Substitutions in a nanobody against a RelE/ParE family toxin

The target is a type II toxin-antitoxin system RelE/ParE family toxin from Bacillota.

Target sequence: MGYKVESTRLAGQDLDEILNYMVKELGSPSAAVDFVDEVDSCYARLAEMPEMYEPCRDIRLKALGYRRAVIKNYVMIYKVVQSISTVFILRFFYGGRDYEKLL

Starting nanobody, numbered sequentially along the chain: QVQLQESGGGLVQPGGSLRLSCAASGFLRSSEFWSWVRQAPGEGREWVSTILSDDDETYYADSVKGRFTIARDNVKNTLYLLMDSLKSDDTAVYYCARIASYNGSGLYWGQGTQVTVSS

Backbone model:
Amino acid sequence: MGYKVESTRLAGQDLDEILNYMVKELGSPSAAVDFVDEVDSCYARLAEMPEMYEPCRDIRLKALGYRRAVIKNYVMIYKVVQSISTVFILRFFYGGRDYEKLL
Amino acid sequence: QVQLQESGGGLVQPGGSLRLSCAASGFLRSSEFWSWVRQAPGEGREWVSTILSDDDETYYADSVKGRFTIARDNVKNTLYLLMDSLKSDDTAVYYCARIASYNGSGLYWGQGTQVTVSS
């Protein structure tokens, strides 16, 4: 399975906010580098196994085909579009947040 | 595509100095982080230093504070690490890394430059 992994503009903005928070507020550039490394590894796994992670539990999000992966203290929301062999990375949220209401 | 190439490593005696360079090519956006990361033989990667693209704010690992200086030249699109008072514990392959935030596209790594500190 050779899926493409594409990040949406909103996912890119979420990731940028997380990295800025780690560097500027937490004072931990090492955490930011580690986190991006984990995100890249997750993308590689999804390219091979796009349905590796669980569907979202929320009924509405599950009906939209949204899936979730946990990366450190964050949740990555993605969707698989089989017809074009592509995984779309939709959003990143802090895992302690009630993010399901934001989608 | 962004490509990163480190240079300036070498063999140096304890107490010596080196300047590492990382030349970046390709089309880059603002709001990025430039970092140095090192890896000693048989060990995991260790973050060394970061400079922010927007405001030149700098950060250092405790193990290198006061000895290493990170800087960048936006005209040449080059990142530097000035290393003073080198110790044997600084022996490692040094990688530059650049985090490009647009579209969340992630981390770019160089191929590394060896720094060896031995008497």

Every structure and binding outcome here comes from computed prediction rather than measurement.

Step 1. A colleague expects F33→E + L107→M to bind more poorly than the starting nanobody; does the prediction agree? Yes, it does. CDR1 trades an aromatic ring for an acid, and CDR3 trades leucine for the more flexible methionine. Neither design has a reliable placement on the target, so contacts cannot explain the decline. The start remains the running best.

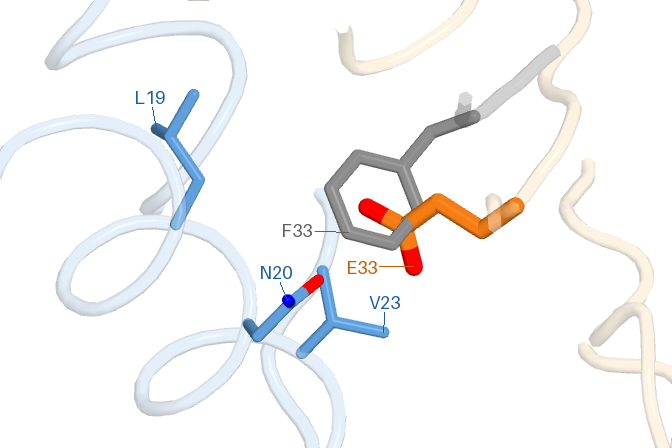
F33→E near target L19, N20 and V23, with the old side chain gray, the new one orange and target residues blue. Throughout, dashed lines are the polar contacts of just the one model drawn; a bond that most other predictions lack is treated as absent in the text.

Step 2. Is predicted binding gained or reduced with T50→L + L107→D? Reduced. CDR2 receives a larger hydrophobic side chain and CDR3 a negative charge. The binding pose is still uncertain, and neither substitution can be blamed alone. Both are dropped.

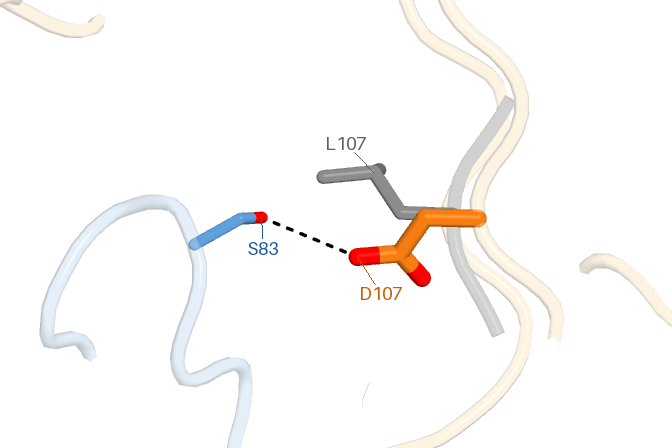
L107→D near target S83, with the old binder laid onto the new pose.

Step 3. If you try L52→Y, what outcome do you anticipate? Essentially no change in predicted binding. An aromatic ring with a hydroxyl at this CDR2 position leaves the pose unresolved, and the start stays the running best.

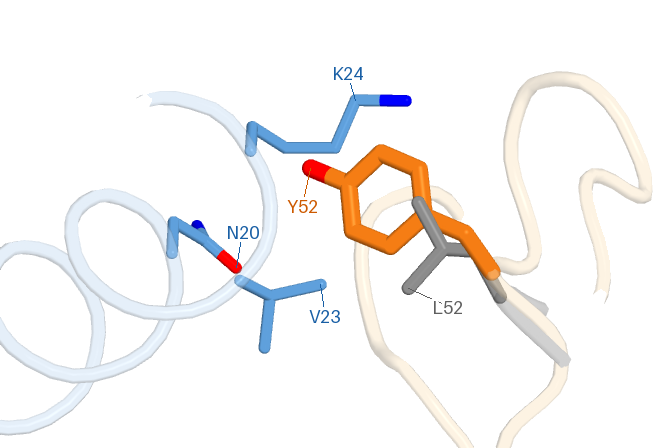
L52→Y beside target N20, V23 and K24.

Step 4. Does L52→I hurt or help modelled binding? Neither. Isoleucine keeps leucine's size and hydrophobic character while moving the branch point. There are still no dependable contacts to compare, and L52 stays.

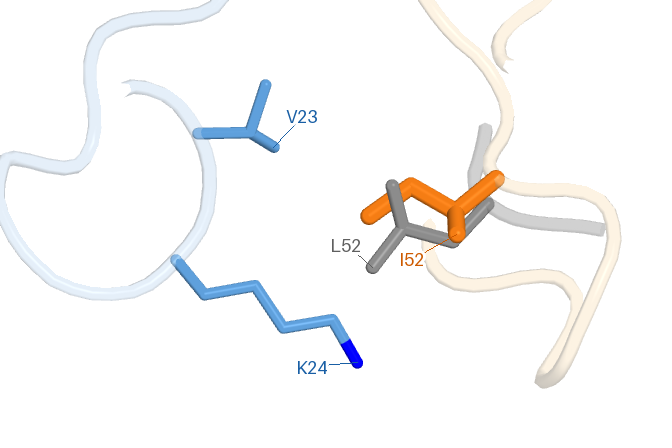
L52→I beside target V23 and K24.

Step 5. Is the effect of F33→L on computed affinity enhancing, neutral or detrimental? Neutral. This CDR1 position loses its ring but remains hydrophobic, and the nanobody again finds no settled placement. The running best is unchanged.

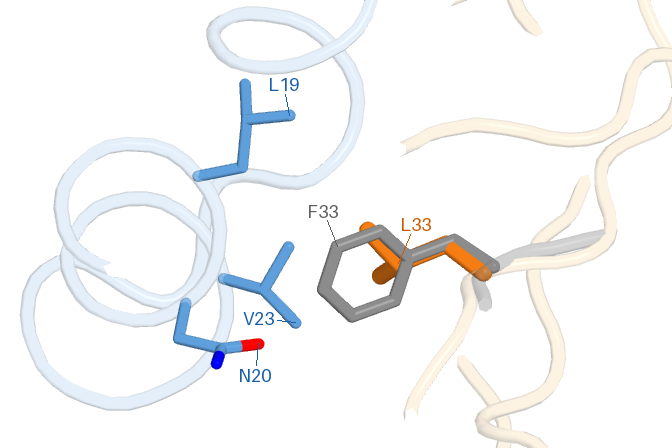
F33→L near target L19, N20 and V23.

Step 6. Is a colleague right that E32→F binds more poorly than the running best? No, it is predicted to bind more strongly. A credible pose now emerges, with F32 of CDR1 resting against target L19. The ring plausibly covers this hydrophobic helix residue better than glutamate, which may also be repelled by nearby target D16. E32→F is carried forward.

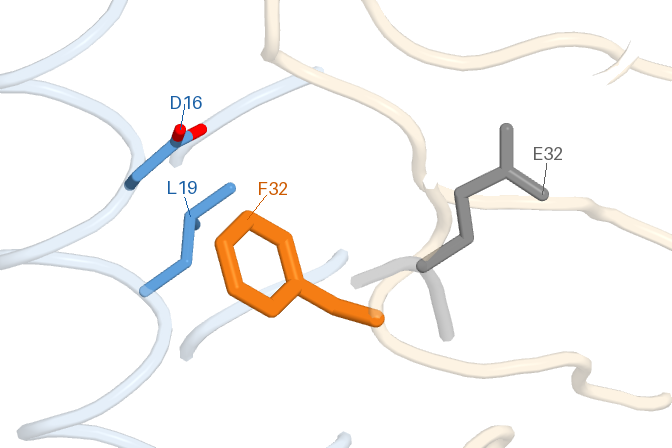
E32→F beside target D16 and L19.

Step 7. Does T50→I bring a gain or a reduction in predicted binding? A reduction. T50 in CDR2 lies against target P29, whereas the isoleucine variant has no trustworthy pose. The site may prefer threonine's smaller size or its hydroxyl, so far as one can infer without contacts. T50 stays.

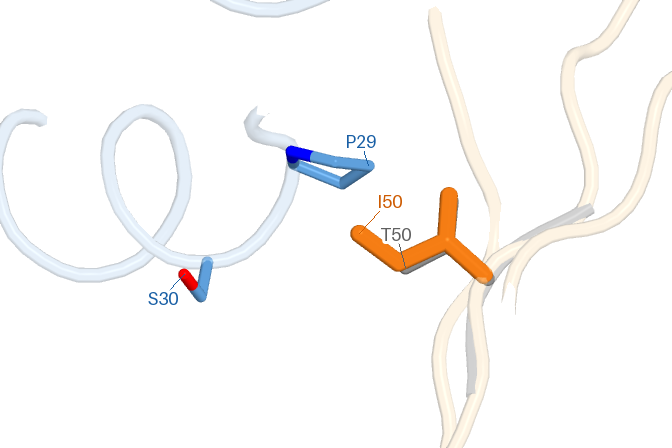
T50→I near target P29 and S30, with the variant laid onto the earlier design's pose.

Step 8. What would you anticipate from L52→F + S101→R? About the same predicted binding. F52 meets target V23 and K24 just as leucine does. In CDR3, S101 only grazes target D16, while R101 forms a salt bridge with it; binder E57 also gains one with target K24. The cost of stripping water from these charges may offset their attraction. Neither substitution is kept.

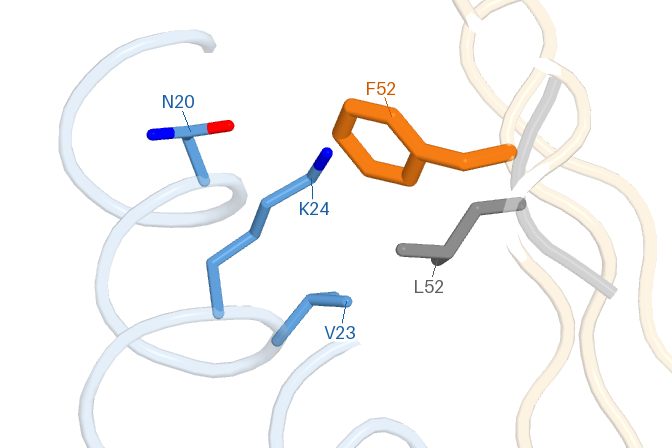
L52→F beside target N20, V23 and K24.

Step 9. Would you say Y102→H hurts or helps? Neither, by prediction. Y102 in CDR3 makes a backbone hydrogen bond to target D16. Histidine preserves it and adds another hydrogen bond to the same aspartate, perhaps merely replacing a bond to water. The running best retains Y102.

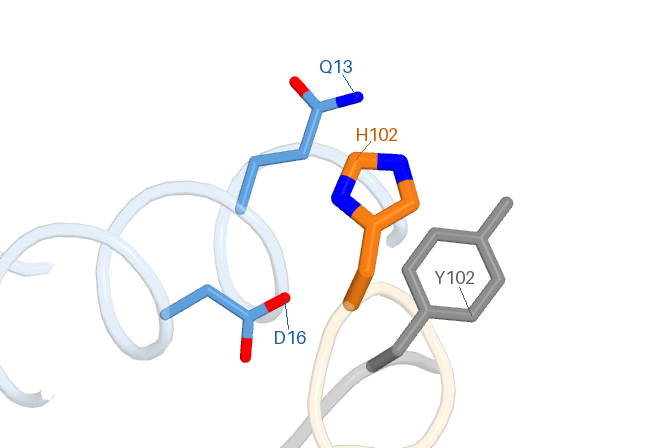
Y102→H beside target Q13 and D16.

Step 10. How would you classify Y102→L for modelled affinity: enhancing, neutral or detrimental? Neutral. The backbone hydrogen bond to target D16 disappears, and leucine makes no lasting contact in its place. Together with the histidine result, this suggests that position 102 contributes little. Y102 stays.

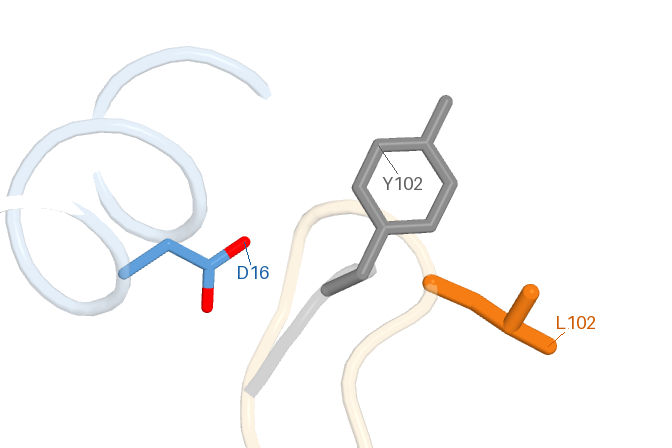
Y102→L near target D16.

Step 11. A colleague thinks S101→T + G106→L weakens binding; do you agree? No, the predicted binding is stronger. In CDR3, serine's glancing contact with target D16 gives way to threonine lying against target L15 and D16 and hydrogen bonding to D16. G106 only skims target V36 and D40, whereas L106 nestles among target L15, V36, V39, D40 and Y43, with a backbone hydrogen bond to D40. Filling this largely hydrophobic patch between helices probably outweighs the loss of binder Y102's backbone bond to target D16, though the credit cannot be divided. Both substitutions are carried forward.

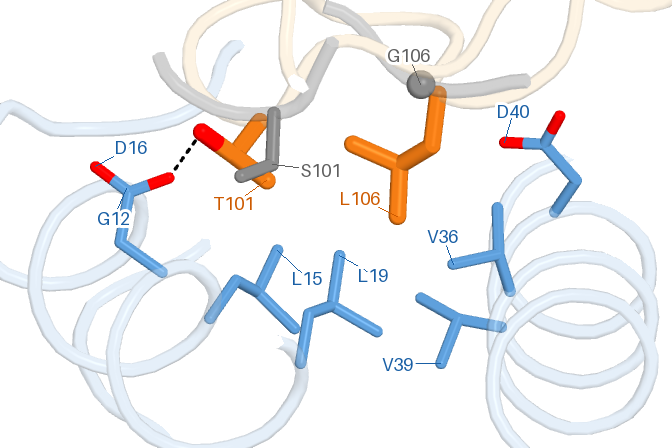
S101→T + G106→L among target G12, L15, D16, L19, V36, V39 and D40.

Step 12. Is computed binding gained or reduced with T50→W + L106→K? Greatly reduced. W50 still meets target P29, but K106 gives up leucine's snug fit and backbone hydrogen bond, merely brushing target V36 and D40. Binder F32 loses target D16, and binder F33 loses target A32 and V33. New contacts from binder W47 to target V33 and binder L52 to target K24 do not compensate. A charge probably suits the hydrophobic patch poorly, and tryptophan's bulk may shift the nanobody. Both are discarded.

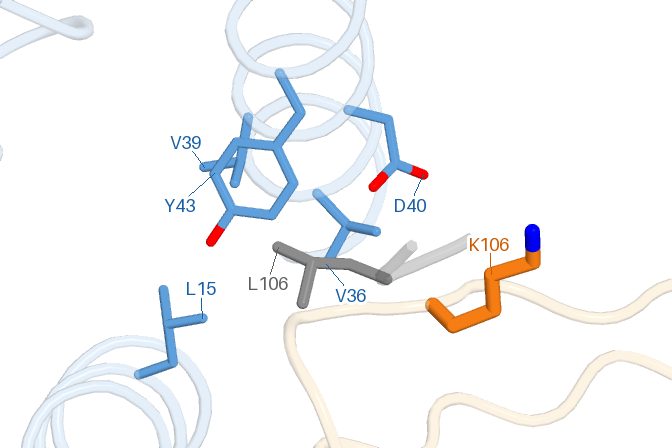
L106→K near target L15, V36, V39, D40 and Y43.

Step 13. If you try G104→P + S105→R, what do you expect? An improvement in predicted binding. Both CDR3 positions remain peripheral: P104 brushes target D40 as well as the V5 and Y43 that glycine grazes, and R105, like serine, scarcely reaches D40. Binder I99 gains contact with target V33. Proline may stiffen the loop and arginine may complement the acidic surface, but neither effect is isolated. The pair joins the running best.

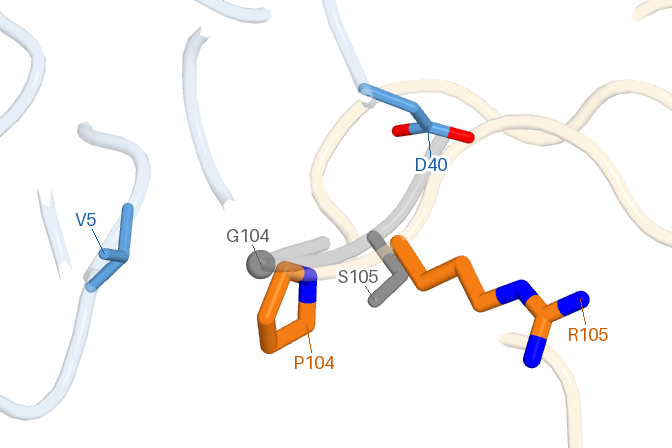
G104→P + S105→R near target V5 and D40.

Step 14. Does F33→R hurt or help predicted binding? It hurts severely. F33 in CDR1 sits against target V23, A32 and V33, and with arginine the complex no longer has a reliable pose. This nonpolar surface seems to call for a hydrophobic partner, which fits the earlier tolerance of leucine and the decline of the pair containing glutamate. F33 stays.

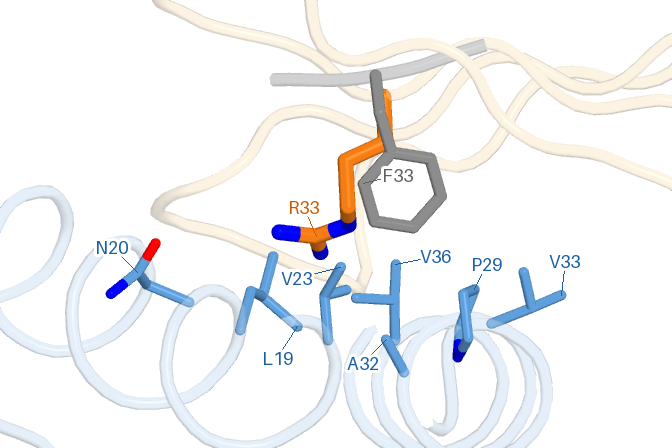
F33→R near target L19, V23, A32 and V33, with the variant laid onto the earlier design's pose.

Step 15. Is R29→Q + T101→K enhancing, neutral or detrimental for computed affinity? Detrimental. Position 29 in CDR1 has no persistent target contact either way. K101 forms a salt bridge with target D16 but gives up threonine's close fit against target L15 and D16. Binder P104 gains contact with target V5, while binder I99 and L106 lose their packing against target V33 and D40, respectively, and binder Y102 loses a hydrogen bond to target D16. As in step 8, a salt bridge from position 101 brings no evident benefit, although R29→Q may share the blame. Neither is kept.

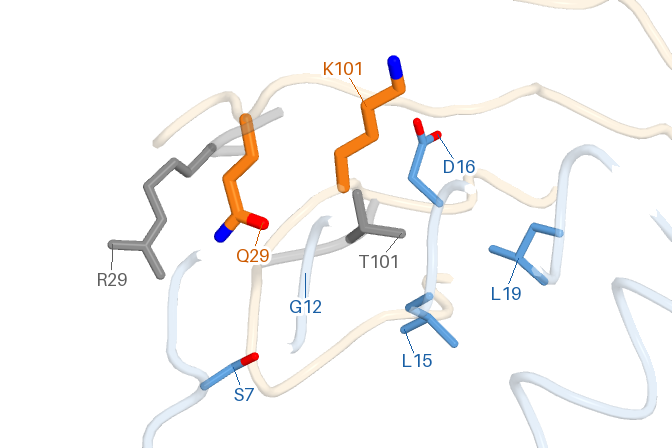
R29→Q + T101→K, with target S7, G12, L15, D16 and L19.

Step 16. Is it true, as a colleague suspects, that N103→G binds more poorly than the running best? No, it is modelled to bind more strongly. N103 in CDR3 lightly touches target S7, and glycine lightly touches target S7 and Y43. Binder I99 loses contact with target V33, and binder Y102 with target R9 and Q13. These contacts do not explain the gain; glycine may ease a turn beside binder P104. N103→G is carried forward.

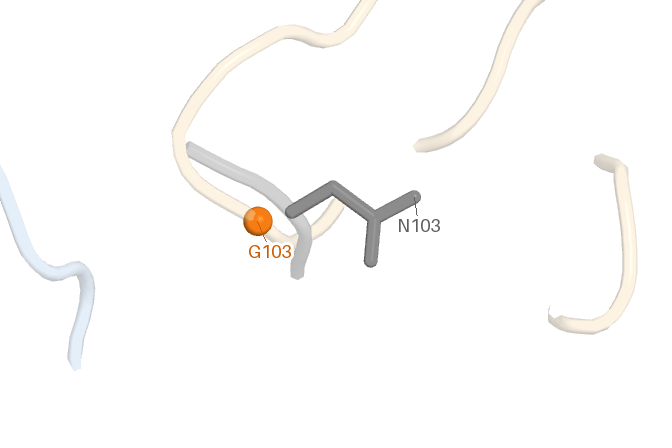
N103→G, with no target residue close enough to draw.

Step 17. Is predicted binding gained or reduced with L28→T? Gained. Neither side chain at this CDR1 position holds a contact with the target, but binder T101 now reaches target L19. The benefit is presumably indirect, perhaps through loop shape. L28→T is kept.

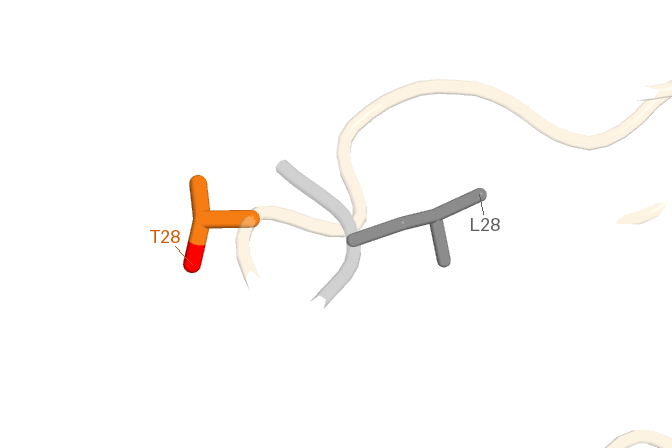
L28→T, with no target residue near enough to show.

The overall best design carries L28→T + E32→F + S101→T + N103→G + G104→P + S105→R + G106→L. It has a confidently modelled interface and is predicted to bind far better than the start.

Final sequence: QVQLQESGGGLVQPGGSLRLSCAASGFTRSSFFWSWVRQAPGEGREWVSTILSDDDETYYADSVKGRFTIARDNVKNTLYLLMDSLKSDDTAVYYCARIATYGPRLLYWGQGTQVTVSS

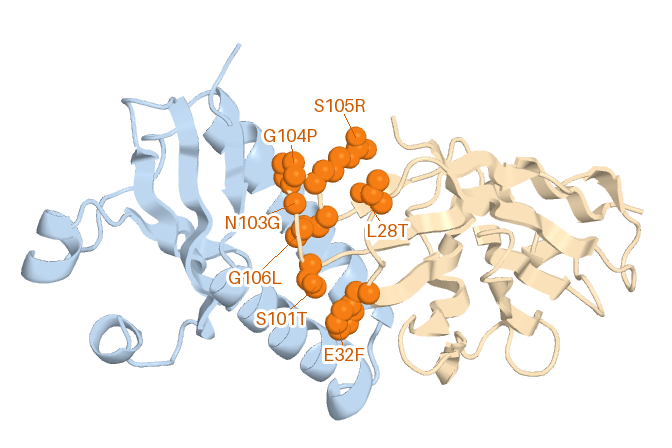
The whole final complex, with the target pale blue, the binder pale orange and side chains that differ from the start as orange spheres.

Against this target, the predictions favor hydrophobic coverage of its helices, supported by polar bonds. In CDR1, they favor aromatic rings: F32 against target D16 and L19, and F33 against target V23, A32 and V33. In CDR3, they favor compact T101, which meets target L15 and L19 and hydrogen bonds to D16, together with aliphatic L106 against target V36, V39 and Y43. Binder L106 and L107 both make backbone hydrogen bonds to target D40. In CDR2, small T50 suits target P29.

Unchanged residues complete the modelled interface. Binder W47, L52 and Y59 cover the area around target V23, P29 and S30, while binder I99 and W109 meet target V36 and V33, respectively. Salt bridges join binder R45 to target D34 and D37, and binder D55 to target K24. Binder positions 52 and 102 tolerate the alternatives tried, and T28, G103 and the P104 and R105 pair are favored despite little or no direct contact.

The predictions argue against a charge at binder position 33 and a larger hydrophobic residue at 50. On the evidence of paired substitutions, they also discourage lysine at 106 and trading a close fit at 101 for a salt bridge.